Student: How can a nanobody hold a surface where long, positively charged arginines sit among polar and acidic side chains? The target is a thiamine-phosphate synthase ThiN domain-containing protein from Methanocorpusculum.

Target: MGAGAQSAVLRDLQKAHGKLQDVSRYIIPRDDLAIAYATADAVDKKGVAIARGSSVGFGVDEPIVKTLLTVRRFDPTIRSAACIRYEDDILATAVETLRDVEVYDPEKFPAGISTMDWGIASVCRKGVPLAIANPESSRGPGRICLLGTTPEEVANRILIISQRLTYIDI

Starting nanobody: EVKLVESGGGLVQPGGSLRLSCAASGSISSGFDMGWYRQTPGKQRDLVADIESSGSTAYGDSVKGRFTISRDNTKNTVYLQMNSLKPEDTAVYYCYGFKKIGGDYWGQGTQVTVSS

Predicted structure:
Amino acid sequence: MGAGAQSAVLRDLQKAHGKLQDVSRYIIPRDDLAIAYATADAVDKKGVAIARGSSVGFGVDEPIVKTLLTVRRFDPTIRSAACIRYEDDILATAVETLRDVEVYDPEKFPAGISTMDWGIASVCRKGVPLAIANPESSRGPGRICLLGTTPEEVANRILIISQRLTYIDI
Amino acid sequence: EVKLVESGGGLVQPGGSLRLSCAASGSISSGFDMGWYRQTPGKQRDLVADIESSGSTAYGDSVKGRFTISRDNTKNTVYLQMNSLKPEDTAVYYCYGFKKIGGDYWGQGTQVTVSS
């Protein structure tokens, strides 16, 4: 909870966020790409930092925060998340790259609370995958949320997926 | 093989307006989405607005209600109308475009400066 822990979170998050500037616009969500990083003891949004564009900070009320906090109820070593756009080809590439990807239908679950997403929770009951995806629904746009212990790990995986989708043909 | 050419930047007083244009040339196909990012020195770039080929728009939170993106498909041009400008809007504005496959395209950037 100390200031040193939050400073380290922000520093690592900003470094990873910087790497994501090279990601293809094709896989970026409509509301721009955000990456989240939680302190080791985070239990609510106050313990989670988000970087999006030029904004970096704790305590932001966003869907990715609820996703990460939900996942952390099942595996608290997971401290970072970032979501990319959901399309069939993007999902196929993510599955090929990560292998451990789970998909759920948000329409089959009631709305959650600020710290719990029931659809995410249902996926995590058998273990936290490397990514959780959902199609577009009445609850919001489709997304593929990558999960990891550090934001660098998450950012690197997104870069690999981006490169596999948008490489220059030879 | 798409070329993006931006225009319309400049110096303006707070509260003023500017209109940016971005003309796309080359092989424009259906599914080509376009938009604007902006960047200040030392910071990551921010989404300003985008517009899908369908006409669907999205805006960054800091510009909603003040900026309007529009598209003229006969000229393959997108416009960004910027009203009620604030010093915080000072940045280099980049036009971008992308296809599902074939990569991203970026303009050269145009400077917008909001200062009294």

Tutor: It has to replace the water around those groups with suitable partners. The structures and binding effects here are computed, not measured, and may be mistaken. Numbering is sequential along each chain, and "the parent" means the best design so far.

Student: Are glutamate 52 to asparagine in CDR2 and aspartate 104 to lysine in CDR3 bad news together?

Tutor: Yes, predicted binding suffers badly. The parent's Glu52 forms a salt bridge with target Arg30, while its Asp104 hydrogen-bonds to target Ser24 and the Arg25 backbone. The variant has no reliable pose, perhaps because it becomes more positive beside arginines.

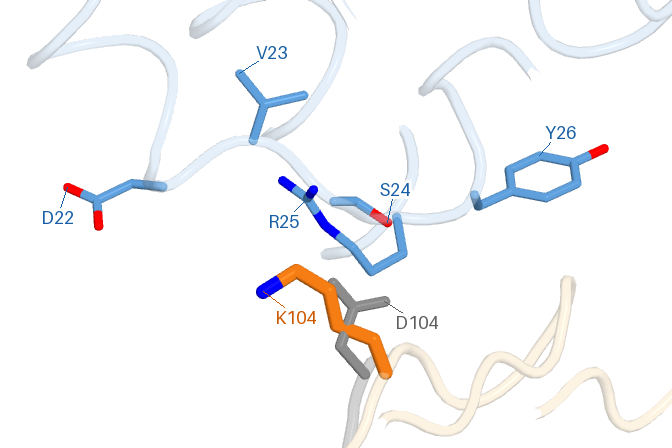
Aspartate 104 to lysine is overlaid on the parent's pose, old side chain gray and new orange, with target Ser24 and Arg25 in blue. Only one of the repeated predictions is pictured each time, with dashes for its possible hydrogen bonds; the text goes by what most predictions agree on, which may be fewer bonds.

Student: What would you expect from lysine 100 to glycine in CDR3?

Tutor: Expect much weaker binding. The parent's Lys100 rests against target Tyr26, and with glycine no convincing complex emerges. That contact alone hardly explains so large a drop.

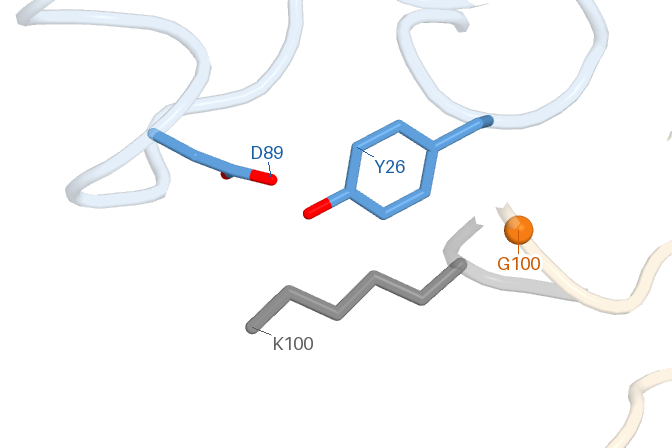
Lysine 100 to glycine is overlaid on the parent's pose near target Tyr26 and Asp89.

Student: True or false: aspartate 104 to threonine outperforms the parent.

Tutor: False, it is predicted to underperform badly, with no dependable pose. Threonine is neutral and branches near the backbone, so it may poorly replace the carboxylate facing target Ser24 and Arg25.

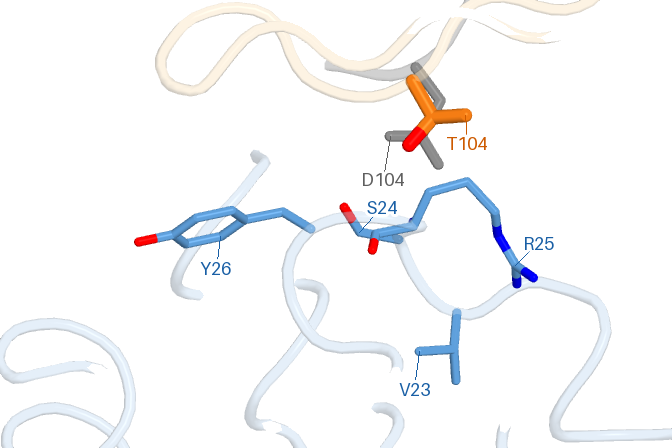
Aspartate 104 to threonine is overlaid on the parent's pose near target Ser24 and Arg25.

Student: Is it bad news to combine phenylalanine 98 to tyrosine, in CDR3, with aspartate 104 to threonine?

Tutor: Yes, modelled binding falls sharply. The parent's Phe98 lies against target Arg25 and Tyr26, but this variant cannot be placed reliably. The added hydroxyl evidently fails to rescue the threonine.

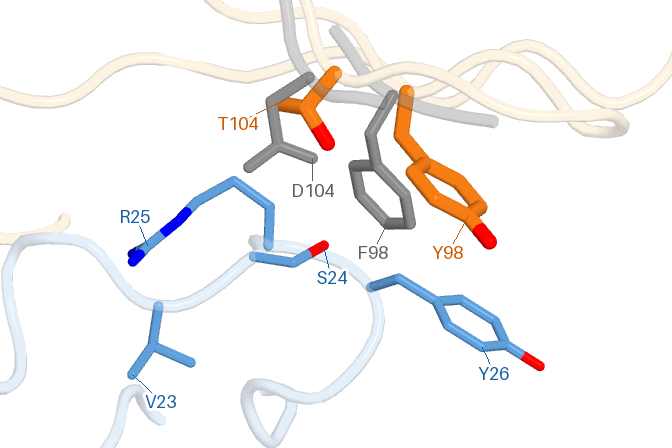
Phenylalanine 98 to tyrosine and aspartate 104 to threonine are overlaid on the parent's pose near target Arg25 and Tyr26.

Student: What should I expect from lysine 100 to leucine with aspartate 104 to leucine?

Tutor: Expect weaker binding. The nanobody docks differently, with its Leu100 against target Arg73 and Phe74 and its Leu104 against target Trp118. Greasy side chains may prefer that aromatic surface to the original polar site.

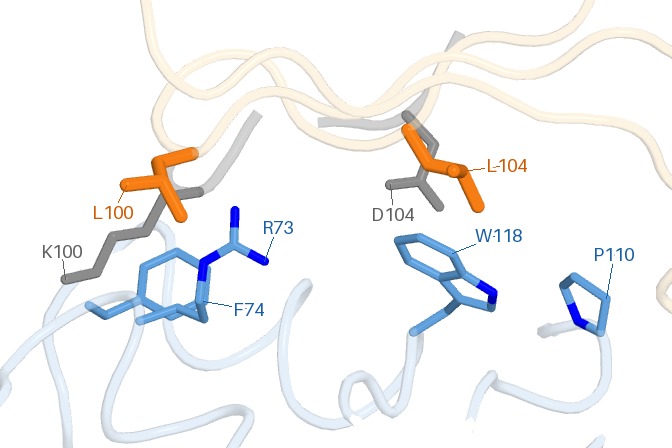
Lysine 100 to leucine and aspartate 104 to leucine appear near target Arg73, Phe74 and Trp118, with the parent overlaid on the variant's pose.

Student: True or false: aspartate 50 to glutamate in CDR2, plus tyrosine 96 to glutamine in CDR3, beats the parent.

Tutor: False, it falls far behind in the predictions. The parent's Asp50 pairs with target Arg30, and its Tyr96 leans on target Arg25. The variant finds no clear pose, and either the longer acid or the missing ring could be responsible.

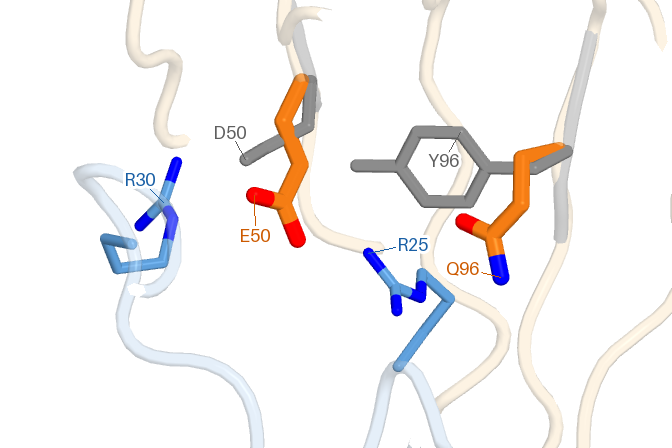
Aspartate 50 to glutamate and tyrosine 96 to glutamine are overlaid on the parent's pose near target Arg25 and Arg30.

Student: Does binding suffer with glutamate 52 to tryptophan and alanine 58 to glutamate, both in CDR2?

Tutor: Yes, the predicted loss is large. Both original residues touch target Arg30, and the variant's placement is uncertain. An acid at 58 apparently cannot make up for swapping the salt-bridging glutamate for a bulky ring.

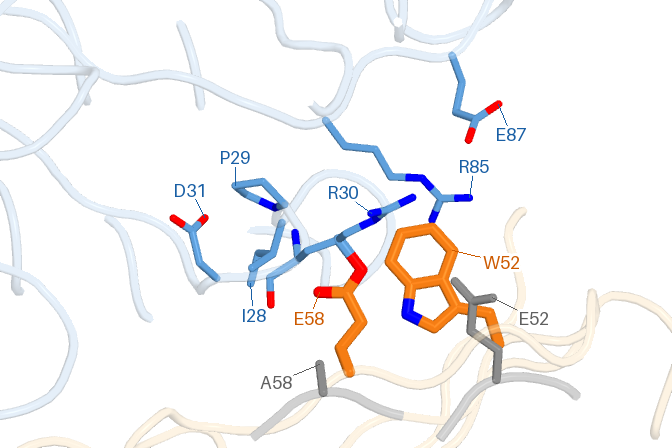
Glutamate 52 to tryptophan and alanine 58 to glutamate appear with target Arg30, Asp31 and Arg85.

Student: What would you expect from aspartate 104 to tryptophan?

Tutor: Expect far weaker binding, with no trustworthy pose. An indole can stack on arginine, but it cannot accept hydrogen bonds as aspartate can, which probably matters beside target Ser24 and Arg25.

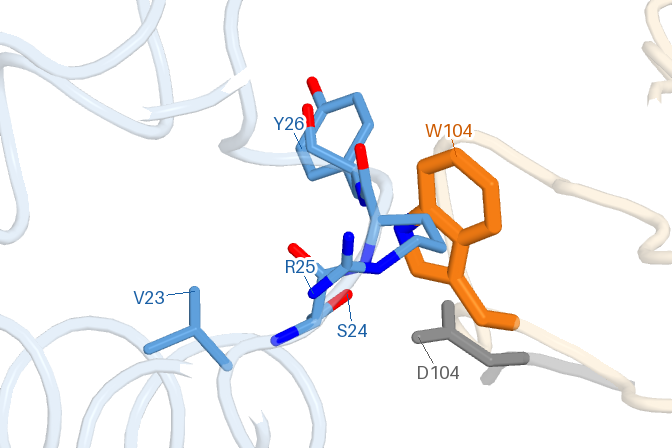
Aspartate 104 to tryptophan is overlaid on the parent's pose near target Ser24 and Arg25.

Student: True or false: serine 56 to tyrosine in CDR2, with aspartate 104 to leucine, outperforms the parent.

Tutor: False, computed binding is much poorer, and no pose is convincing. The parent's Ser56 only grazes target Arg30. Losing the hydrogen bonds at 104 is a plausible cause, though tyrosine may contribute.

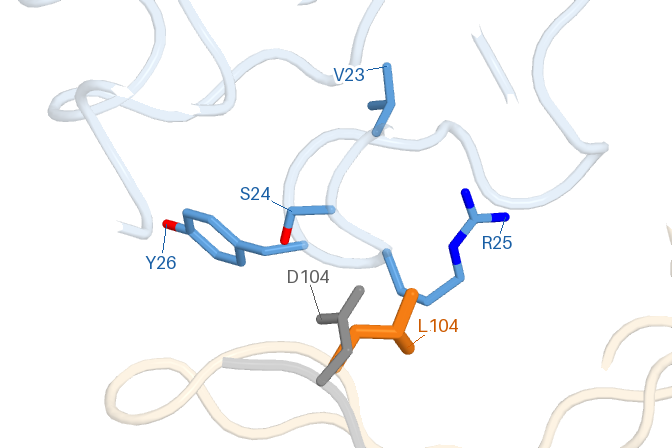
Aspartate 104 to leucine is overlaid on the parent's pose near target Ser24 and Arg25.

Student: Is aspartate 104 to asparagine bad news?

Tutor: Yes, predicted binding suffers. The binder's Asn104 keeps the hydrogen bond to the target's Arg25 backbone but loses target Ser24. The pose shifts, and binder Arg45 loses its bond to the target's Gln21 backbone. Since asparagine nearly matches aspartate in shape, charge seems to matter.

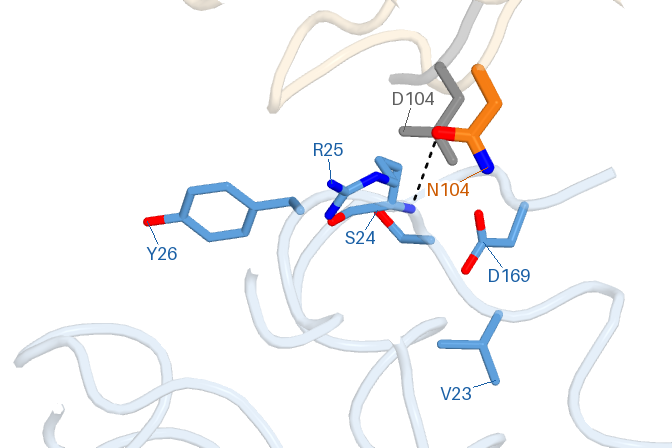
Aspartate 104 to asparagine appears with target Ser24 and Arg25.

Student: What do you expect from aspartate 33 to glutamate in CDR1?

Tutor: Expect stronger binding. The binder's Asp33 has no steady target contact, whereas Glu33 forms salt bridges with target Arg30 and Arg85. The extra methylene probably brings the charge within reach. Binder Asp50 also gains a backbone hydrogen bond to target Arg30. This variant becomes the parent.

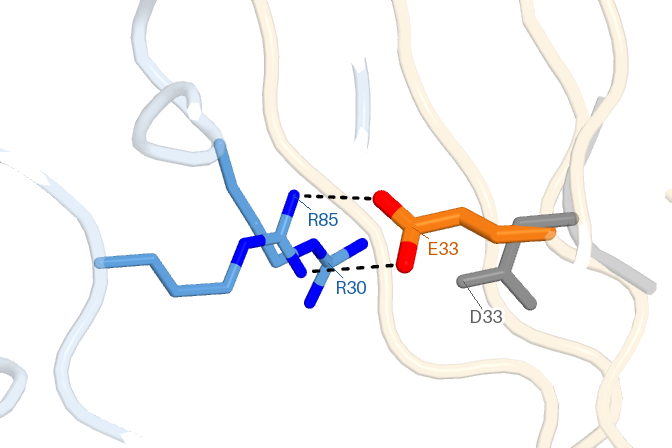
Aspartate 33 to glutamate appears with target Arg30 and Arg85.

Student: True or false: glycine 102 to histidine with aspartate 104 to glutamate, both in CDR3, beats this parent.

Tutor: True, it is predicted to bind better, and both substitutions carry forward. Unlike glycine, the binder's His102 reaches target Asp169. Its Glu104 keeps the charge and the contacts with target Arg25, and hydrogen-bonds to target Ser24, which this parent's aspartate does not. Binder Ile101 now touches target Leu165, while binder Tyr37 loses a hydrogen bond to target Arg25. Neither substitution can be credited alone.

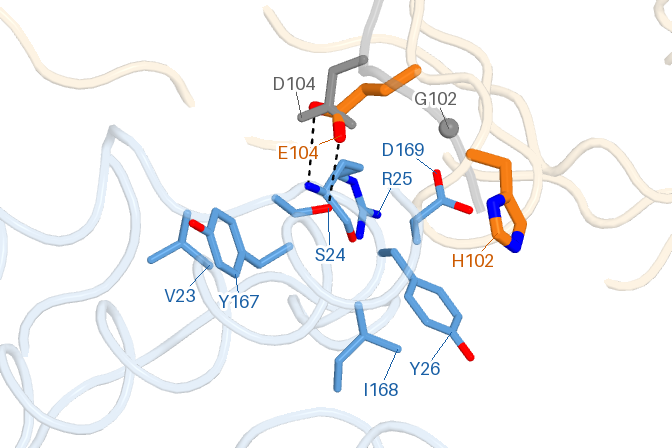
Glycine 102 to histidine and aspartate 104 to glutamate appear with target Ser24, Arg25 and Asp169.

Student: Is phenylalanine 98 to isoleucine with lysine 100 to glycine bad news?

Tutor: No, good news: predicted binding rises, making this the parent. The binder's Ile98 keeps target Arg25 but leaves target Tyr26, which its Gly100 merely brushes. Binder Asp50 and Trp106 gain packing against target Arg30 and Arg25 respectively, while binder Glu33 loses its salt bridge to Arg30. Glycine alone fares badly in the starting design, so its effect seems to depend on the surrounding substitutions.

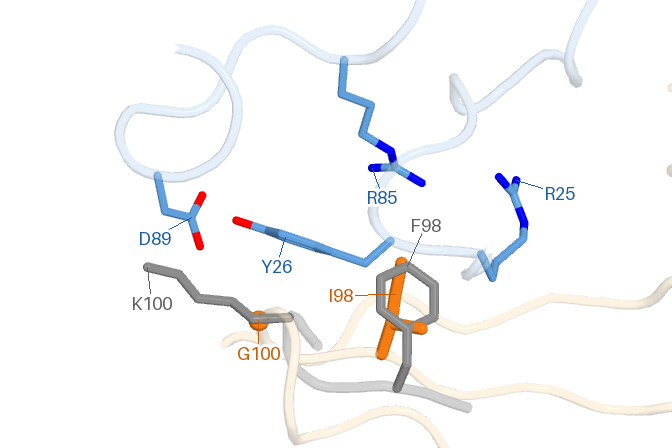
Phenylalanine 98 to isoleucine and lysine 100 to glycine appear with target Arg25 and Tyr26.

Student: What would you expect from serine 53 to lysine with alanine 58 to tryptophan, in CDR2?

Tutor: Expect much weaker binding. Position 53 makes no steady target contact either way. The binder's Trp58 presses on target Arg30 and Asp31, where alanine only skims Arg30, but its Glu33 loses packing against that arginine. Crowding or added positive charge may outweigh the new contacts, which include a backbone hydrogen bond from binder Asp50.

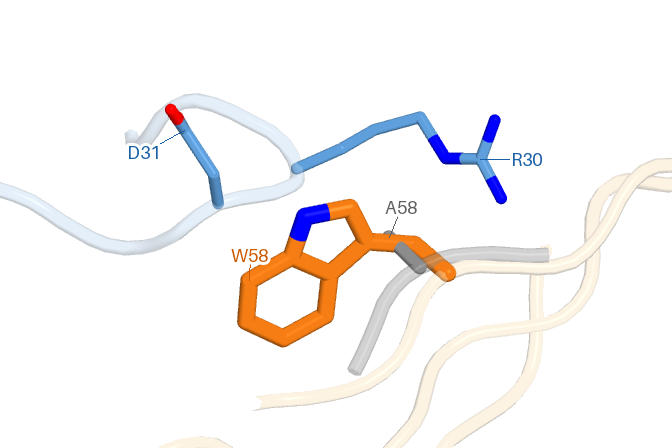
Alanine 58 to tryptophan appears with target Arg30 and Asp31.

Student: True or false: glycine 100 to tryptophan outperforms the parent.

Tutor: False, it is predicted to underperform severely. Glycine hardly meets target Tyr26, and with tryptophan no reliable complex forms. The loop may not accommodate such a bulky ring.

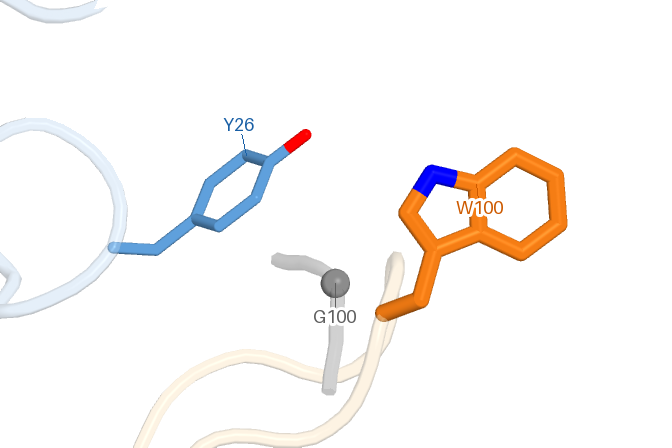
Glycine 100 to tryptophan is overlaid on the parent's pose near target Tyr26.

Student: Which design is best overall?

Tutor: The one carrying aspartate 33 to glutamate, phenylalanine 98 to isoleucine, lysine 100 to glycine, glycine 102 to histidine and aspartate 104 to glutamate. It has a confidently modelled interface and is predicted to bind far better than the start.

Final nanobody: EVKLVESGGGLVQPGGSLRLSCAASGSISSGFEMGWYRQTPGKQRDLVADIESSGSTAYGDSVKGRFTISRDNTKNTVYLQMNSLKPEDTAVYYCYGIKGIHGEYWGQGTQVTVSS

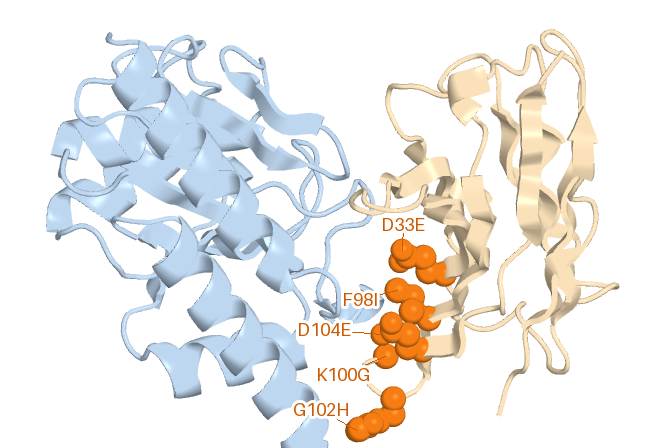
The whole complex shows the target in pale blue and the binder in pale orange, with substituted side chains as orange spheres.

Student: So what does this target want from a binder?

Tutor: The predictions favor acids that reach its arginines: binder Glu33 for target Arg25 and Arg85, binder Asp50 for target Arg25 and Arg30, and binder Glu52 for target Arg30. They also favor an acid at binder position 104, facing target Ser24 and the Arg25 backbone.

Around those charges, binder Tyr37, Tyr96, Ile98 and Trp106 give target Arg25 aromatic and aliphatic packing, while binder Ile101 and His102 extend to target Leu165 and Asp169. The binder's polar framework residues Gln44 and Asp46 hydrogen-bond to target Gln21 and Ser54.

The predictions disfavor every non-acidic replacement tried at 104, and tryptophan at 100. Variants that remove Glu52 or enlarge Ala58 also fare poorly, though those substitutions appear only in pairs.